# Side-chain replacements in a nanobody directed at a Micrococcales toxin

The target was a toxin from Micrococcales, or possibly one domain of it. Its site combined strand, helix and loop residues, offering both hydrophobic side chains and exposed backbone.

Target sequence: MSITWSSAAGKHGIARDEVIFAMSRAHLVVDPFGPRRAGRLRPPALYIGPSRSGTLEILAMHEPPRHIFVFHVMRLRHSTAAAVGYEGEGT

Starting nanobody sequence: QVQLQESGGGLVQAGGSLRLSCAASGYTFSINNMGWYRQAPGKEREFVAAINRGGPTGYADSVKGRFTISRDNAKNTVYLQMNSLKPEDTAVYYCAARLYLGSTSPYWGQGTQVTVSS

Computed backbone of the complex, before any changes:
């Protein structure tokens, strides 16, 4: 398994080890999440998971055979939680 | 390896209810998240509901308040209680199971047809 990161994934200062922990221990995973993005073969997956920085929302592309491309990471927004009806930790 | 088998689909009148089940077998100890997705003819597969092993749930806006996902970990089974069904809920409903980060793709069932007549 390999993980790569967009530059945008670092823009909110969440360390990569926090993101990996949040994905590994996710409270909720939605895959597929939303429409296919332009130039992509499939929609992203949404992860909502715990971290030392609080509950995170993470968008990633899952690409066979065992690759993950993380392109969005930040603390869980109310709008994201509402969009998937999530009412757990961090809401 | 995980196998998923959906059941409980069928034809129902608008306003009616159905309960879908998805039984998981094989290497089920590693399943972290399970969920339901649906695909109507000519449309992309869309999220319906998901549940984590620890209990947190999520729902698409279009089904929130009408559908309830639940899980029986002892039976490795997830359920979707669908109430107040509408013709726009007509689709093939798929169960999906996602392991921890060691698996990048979900396992999918073969689907069960739900048809809601007006």
């Amino acid at each position: 398994m390999s993980i790569t990161w967009s530059s945008a994934a670092g823009k909110h200062g969440i360390a990569r080890d926090e993101v990996i922990f949040a994905m590994s221990r996710a409270h909720l995973v939605v895959d597929p999440f939303g429409p296919r993005r332009a130039g992509r073969l499939r929609p992203p997956a949404l992860y909502i998971g715990p971290s030392r920085s609080g509950t995170l929302e993470i968008l990633a592309m899952h690409e066979p055979p065992r690759h993950i491309f993380v392109f969005h990471v930040m603390r869980l927004r109310h709008s994201t939680a509402a969009a998937v009806g999530y009412e757990g930790e961090g809401t | 390896q995980v196998q998923l088998q959906e059941s409980g689909g069928g034809l129902v009148q608008a306003g009616g209810s159905l309960r879908l089940s998805c039984a998981a077998s094989g290497y089920t100890f590693s399943i972290n998240n399970m969920g339901w997705y649906r695909q109507a003819p000519g449309k992309e597969r869309e999220f319906v509901a998901a549940i984590n092993r620890g209990g947190p749930t999520g729902y698409a806006d279009s089904v929130k308040g009408r559908f309830t996902i639940s899980r029986d970990n002892a039976k490795n089974t997830v359920y979707l209680q669908m109430n107040s069904l509408k013709p726009e809920d007509t689709a093939v409903y798929y169960c999906a199971a996602r392991l921890y980060l060691g698996s990048t793709s979900p396992y999918w069932g073969q689907g069960t047809q739900v048809t809601v007549s007006s």

Numbering ran sequentially along each chain rather than by an antibody scheme. Each round modified the best design so far, termed the reference. All structures and binding changes were predictions of a computational model, not experimental observations.

## Round 1: A50L

Binder Ala50, in CDR2, only grazed target Leu28 and Val29. Its replacement by leucine was predicted to stabilize binding, and the variant became the reference. Leu50 rested against target Leu28 and Val30, probably filling this hydrophobic patch more completely. Binder Asn32 and Asn33 also gained hydrogen bonds to the target backbone, although binder Lys64 lost its salt bridge with target Glu87.

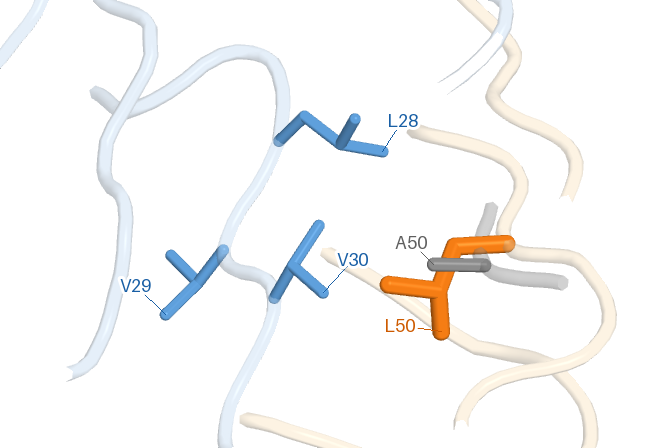
A50L is shown with the old side chain in gray, the new one in orange, and target Leu28, Val29 and Val30 in blue. Only one of the repeated predictions is pictured each time, with dashes for its possible hydrogen bonds; the text follows the consensus of the predictions, so the two can differ.

## Round 2: L50F

Phenylalanine replaced the leucine lying against target Leu28 and Val30. The binder bearing L50F was expected to stick far less well than the reference, so Leu50 stayed. No reliable bound arrangement emerged; the rigid ring may have exceeded the available space.

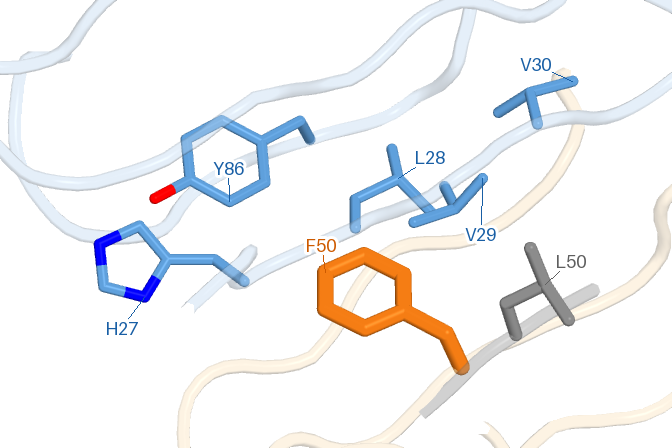
L50F is shown beside target Leu28, Val30 and Tyr86.

## Round 3: F29S, Y100F and S103I

Binder Phe29, in CDR1, had no steady target contact. In CDR3, Tyr100 brushed target Ser24, and Ser103 brushed target Met1 and Pro65. The triple variant was predicted to bind less strongly than the reference and was set aside.

Phe100 met target Arg25, and Ile103 reached target Met23, Tyr47 and Ile68. However, hydrogen bonds from binder Asn33 to target Val29 and from binder Thr104 to target His62 disappeared. These losses may have outweighed the gains, but no single replacement could be blamed.

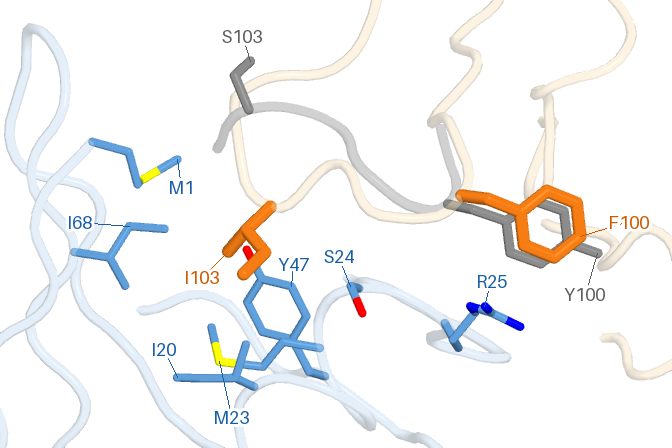
S103I and Y100F are shown near target Met23, Arg25, Tyr47 and Ile68, with the old binder laid onto the new pose.

## Round 4: N52Y

Binder Asn52, in CDR2, hydrogen-bonded to the backbone of target Ala26 and His27 and lay against the histidine. Introduced into this binder, N52Y was a large predicted setback and was rejected. The variant could not be placed with confidence, plausibly because tyrosine was too long to reproduce the amide's bonds.

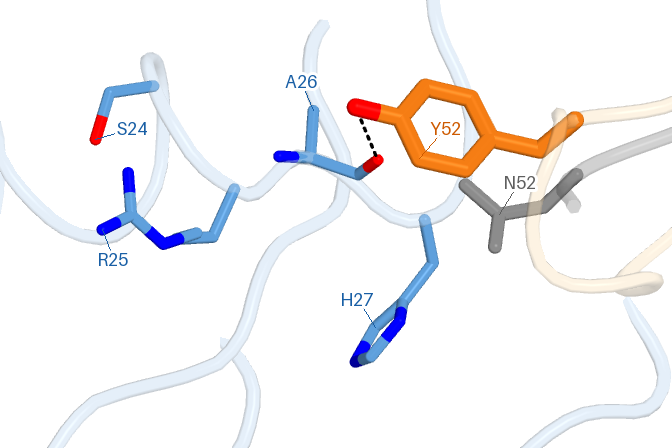
N52Y is shown beside target Arg25, Ala26 and His27.

## Round 5: N33S, Y100G and T104S

Binder Asn33 bonded to the backbone of target His27 and Val29, while Tyr100 grazed target Ser24. Binder Thr104 contacted target His62, Pro65, Arg66 and Ile68, hydrogen-bonding with the histidine and proline. The computed verdict on shortening all three was strongly destabilizing, and the reference stood. The pose was uncertain, so lost bonding and packing remained only a possible explanation.

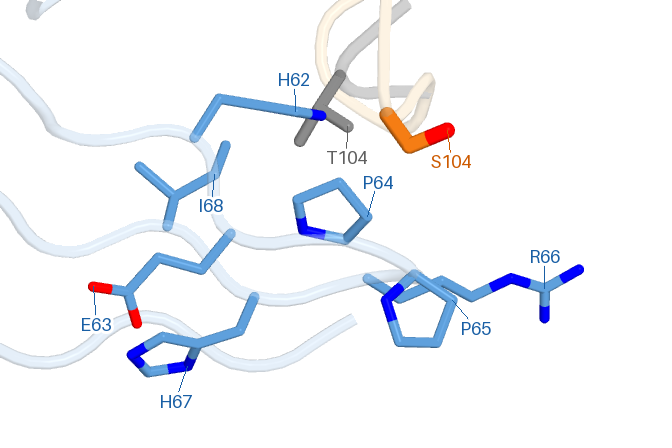
T104S is shown with target His62, Pro65, Arg66 and Ile68.

## Round 6: P56L

Binder Pro56, in CDR2, sat against target His27 and Gly88. With leucine there, the binder was predicted to hold the target less well, and proline was kept. Leu56 retained only the histidine contact, and hydrogen bonds from binder Asn52 to target Ala26 and binder Thr57 to target Glu87 were lost. Proline's rigidity may have held the loop in shape.

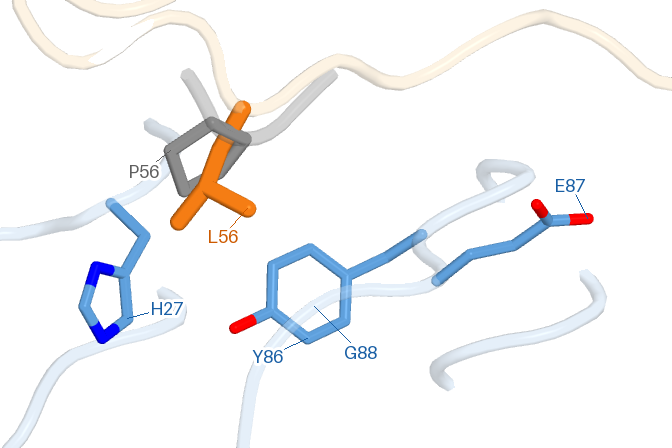
P56L is shown near target His27, Glu87 and Gly88.

## Round 7: N32T

Binder Asn32, in CDR1, hydrogen-bonded to the backbone of target Ala26. The threonine variant was modelled as binding far less strongly than the reference and was dropped. Its contacts were unresolved, but the shorter, branched side chain may have failed to reach that backbone.

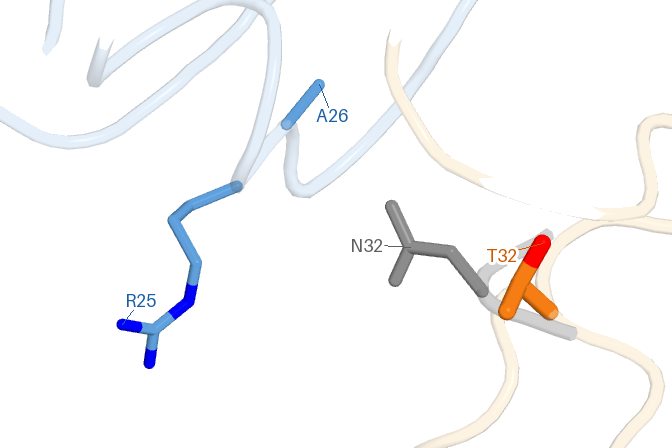
N32T is shown beside target Arg25 and Ala26.

## Round 8: G58L

Binder Gly58, in CDR2, lightly touched target Leu28, Val84, Gly85 and Tyr86. Introducing leucine was a major setback for predicted binding, so glycine remained. No dependable pose was found, perhaps because the chains approached too closely here to admit a large side chain.

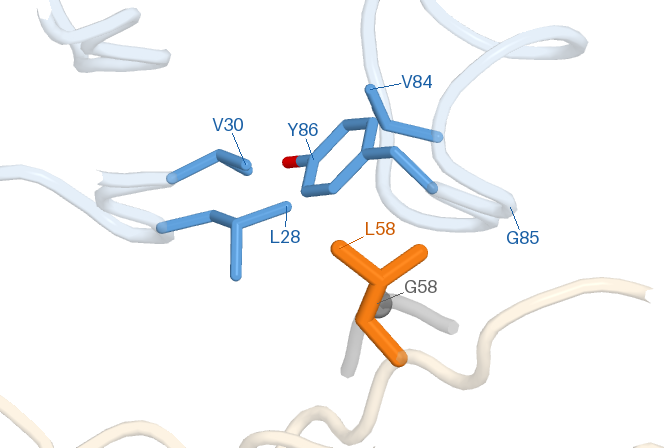
G58L is shown among target Leu28, Val84, Gly85 and Tyr86.

## Round 9: L50N, N52T and G58H

These CDR2 replacements altered the leucine against target Leu28 and Val30, the asparagine bonded to target Ala26 and His27, and the glycine near target Gly85. Together they were computed to be highly destabilizing and were discarded. Without a trustworthy pose, lost hydrophobic contact, lost hydrogen bonds and crowding could not be told apart.

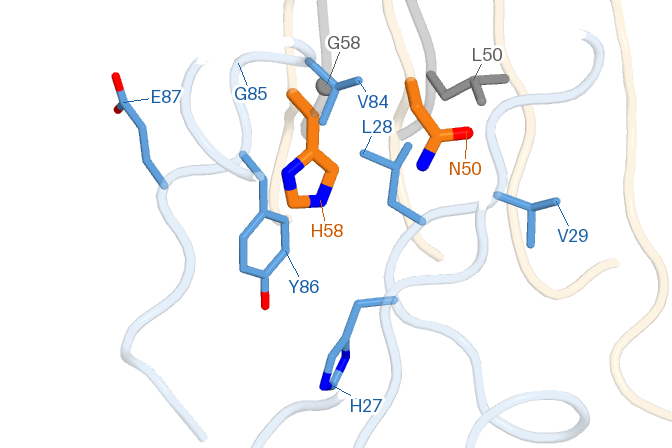
G58H and L50N are shown with target Leu28, Val29, Val84 and Tyr86.

## Round 10: L50A, Y100F and S103I

Binder Leu50 lay against target Leu28 and Val30, whereas Tyr100 only skimmed target Ser24, and Ser103 target Met1 and Pro65. The binder bearing all three replacements was predicted to stick better and became the reference.

Ile103 settled among target Met1, Met23, Ser24, Tyr47 and Ile68, a largely hydrophobic patch suited to an aliphatic side chain. Phe100 made only glancing contact with target Ser24 and Arg25. Ala50 merely grazed target Leu28, which binder Phe47 now engaged, and binder Asn33 shifted its bonding to target Ala26. Ile103 was a plausible contributor, although its effect was not isolated.

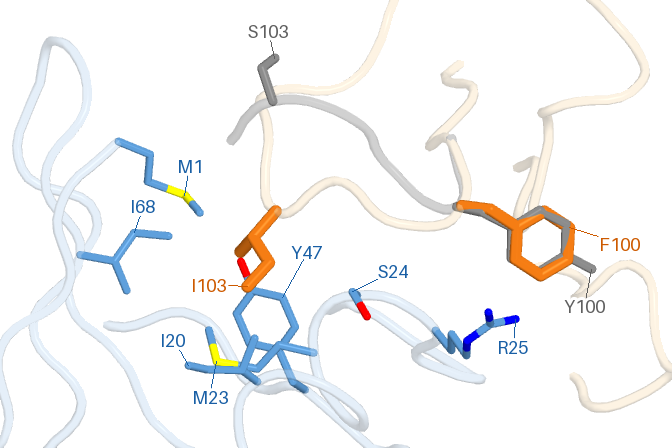
S103I and Y100F are shown near target Met1, Met23, Ser24, Tyr47 and Ile68, with the old binder laid onto the new pose.

## Round 11: R98W

Binder Arg98, in CDR3, leaned on target Val29. The tryptophan variant was expected to bind about as strongly as the reference, which was retained. Trp98 touched the same valine, suggesting that either long side chain could supply this contact, while gains and losses elsewhere may have cancelled.

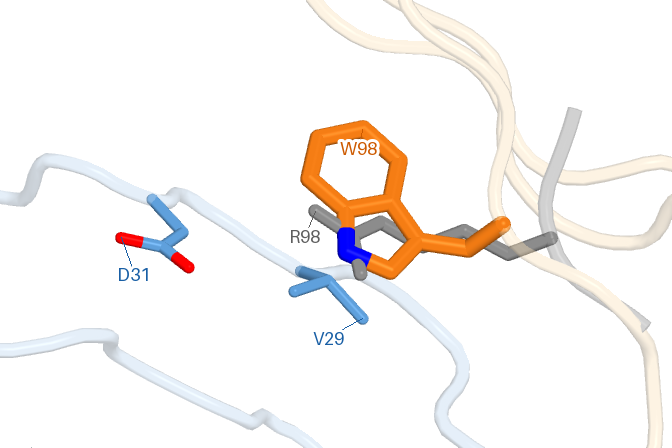
R98W is shown beside target Val29 and Asp31.

## Round 12: G58R

Binder Gly58 still lay just within reach of target Leu28 and Val84 to Tyr86. Placed here, arginine was a severe computed setback and was not adopted. The pose was undetermined, but a long, charged side chain probably suited this narrow, largely nonpolar space poorly.

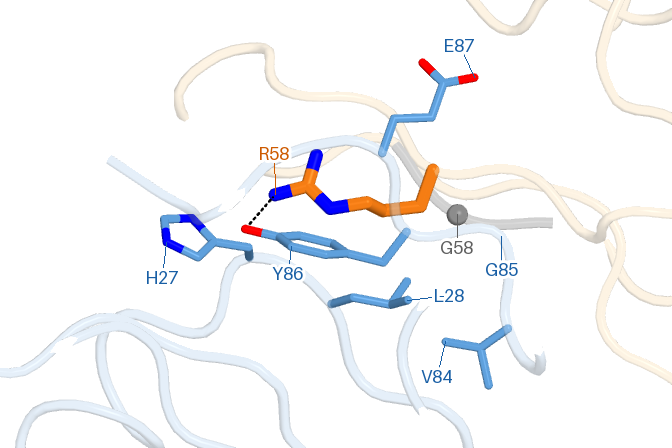
G58R is shown near target Leu28, Val84, Tyr86 and Glu87.

## Round 13: N52L, G102N and I103V

Binder Asn52 bonded to target Ala26 and contacted target His27, Gly102 brushed target Ser24, and Ile103 occupied the patch around target Met23. The predicted verdict on this combination was sharply destabilizing, and it was abandoned. No convincing complex was obtained. Losing the Asn52 amide was one possible cause, inseparable from the CDR3 changes.

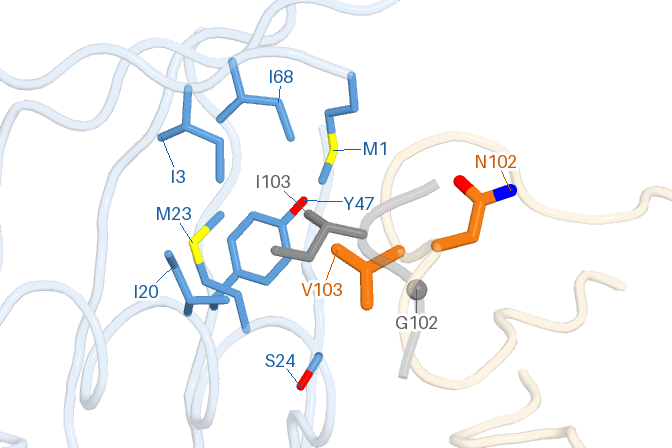
I103V and G102N are shown near target Met23, Ser24 and Tyr47, with the variant laid onto the earlier design's pose.

## Round 14: G58F

Phenylalanine replaced the glycine that skimmed target Leu28 and Val84 to Tyr86. This binder was predicted to stick far worse than the reference and was rejected. Phe58 did contact target Leu28 and Tyr86, but binder Phe47 lost that leucine, and binder Asn32 and Asn33 lost their bonds to target Ala26. Added bulk apparently shifted the interface, consistent with the other replacements at this position.

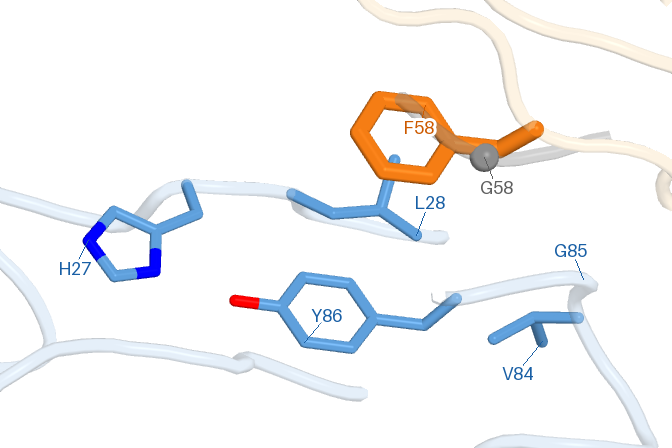
G58F is shown with target Leu28, Val84 and Tyr86.

## Round 15: N32W

Tryptophan replaced binder Asn32, which bonded to the backbone of target Ala26. The variant was computed to bind much less strongly, leaving the reference unchanged. Although its placement was unreliable, similar results with small threonine and large tryptophan suggested a need for asparagine's particular bonding geometry.

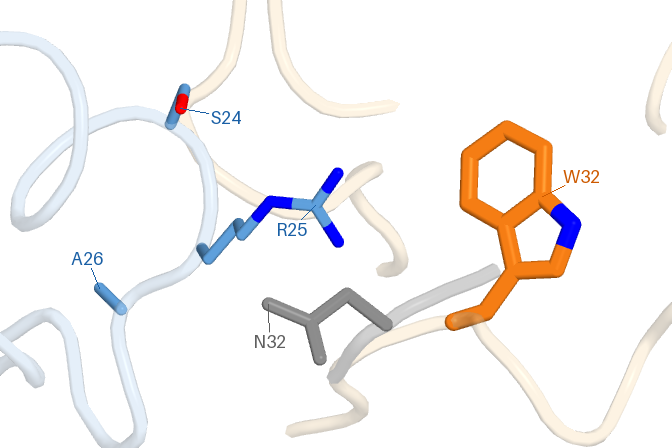
N32W is shown near target Ser24, Arg25 and Ala26, with the variant laid onto the earlier design's pose.

## Round 16: N33L, A50I and R98F

Binder Asn33 bonded to target Ala26, Ala50 grazed target Leu28, and Arg98 rested on target Val29. Introduced together, the three hydrophobic replacements were a large predicted setback and were not kept. No clear pose explained this, although leucine could not have supplied the side-chain hydrogen bond of Asn33.

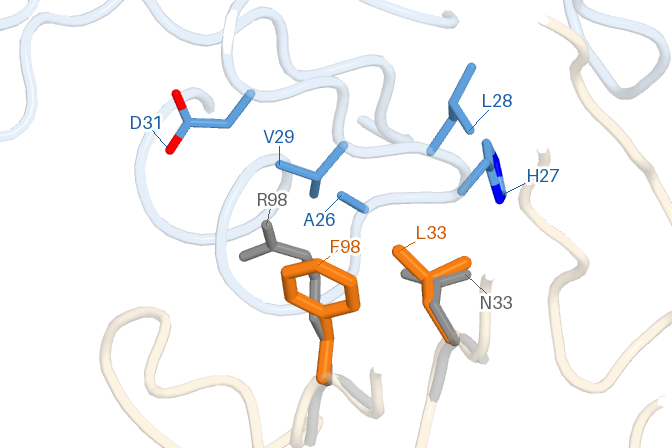
N33L and R98F are shown near target Ala26, Val29 and Asp31, with the variant laid onto the earlier design's pose.

## Round 17: F29S

Binder Phe29 made no lasting contact with the target. Its replacement by serine was predicted to stabilize binding, and the variant became the reference. Ser29 made no lasting contact either, so the contacts did not explain the gain.

This design differed from the round 3 variant only in having alanine rather than leucine at position 50. Leucine, favored in the starting binder, was therefore disfavored in this background.

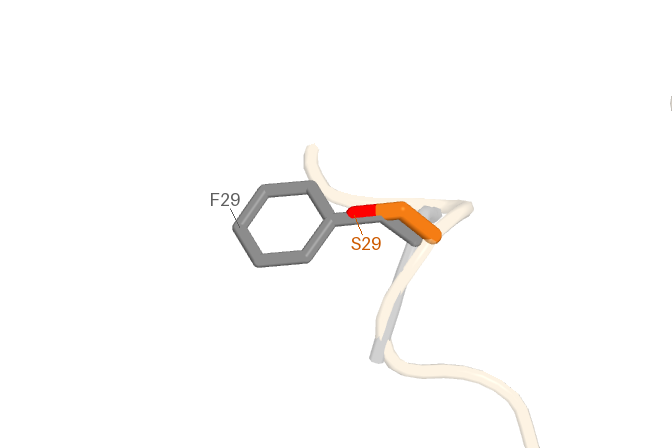
F29S is shown with no target residue close enough to be drawn.

## Round 18: N52G

Binder Asn52 still bonded to the backbone of target Ala26 and lay against target His27. The binder bearing glycine was expected to hold the target far less well, and asparagine was retained. Gly52 lost the bond and scarcely reached the histidine, while binder Thr57 lost its bond to target Glu87. A new salt bridge between binder Arg98 and target Asp31 apparently could not compensate.

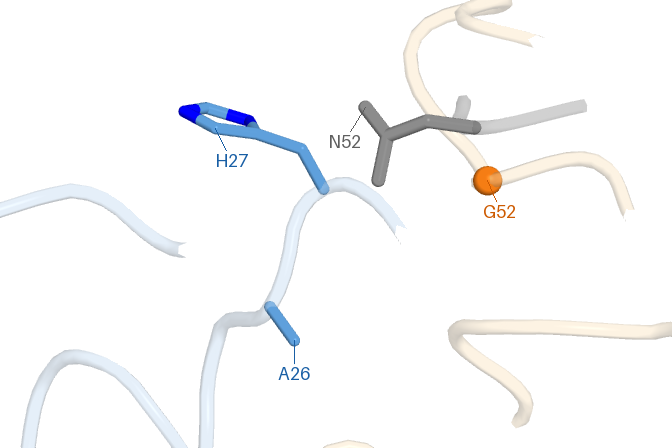
N52G is shown beside target Ala26 and His27.

## What the predictions favored

The best design came from round 17. It carried F29S, Y100F and S103I and was predicted, with a confidently modelled interface, to bind far better than the starting nanobody.

Final sequence: QVQLQESGGGLVQAGGSLRLSCAASGYTSSINNMGWYRQAPGKEREFVAAINRGGPTGYADSVKGRFTISRDNAKNTVYLQMNSLKPEDTAVYYCAARLFLGITSPYWGQGTQVTVSS

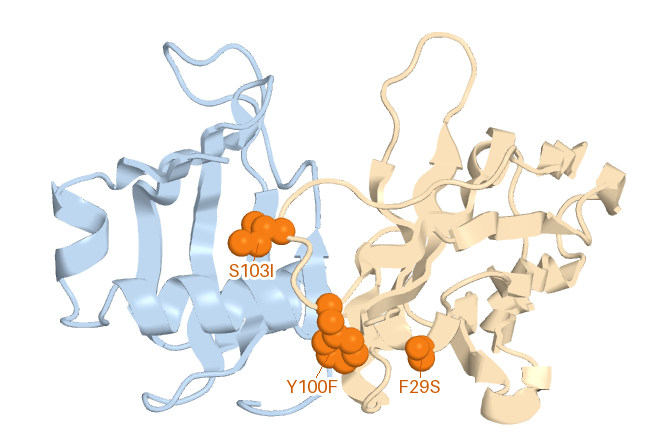
The final complex is shown with the target in pale blue, the binder in pale orange, and side chains differing from the start as orange spheres.

The predictions favored a binder that satisfied the target's exposed backbone. Binder Asn32, Asn33 and Asn52 converged on target Ala26, although Asn33 was never replaced alone. Backbone bonds also joined binder Thr57 to target Glu87, Tyr59 to target Val84 and Gly85, and Leu101 to target Ser24, while framework Tyr37 bonded to target Asp31.

Around these bonds, the favored design placed hydrophobic side chains where there was room: Ile103 in the patch around target Met23, Tyr47 and Ile68, Phe47 against target Leu28 and Val30, and Pro56 against target His27. Binder position 98 accepted arginine or tryptophan, position 29 favored serine over phenylalanine, and position 50 preferred alanine or leucine according to the surrounding sequence. The predictions argued against replacing the backbone-binding asparagines or Pro56, putting phenylalanine at position 50, or adding bulk at Gly58, even where that bulk made new contacts.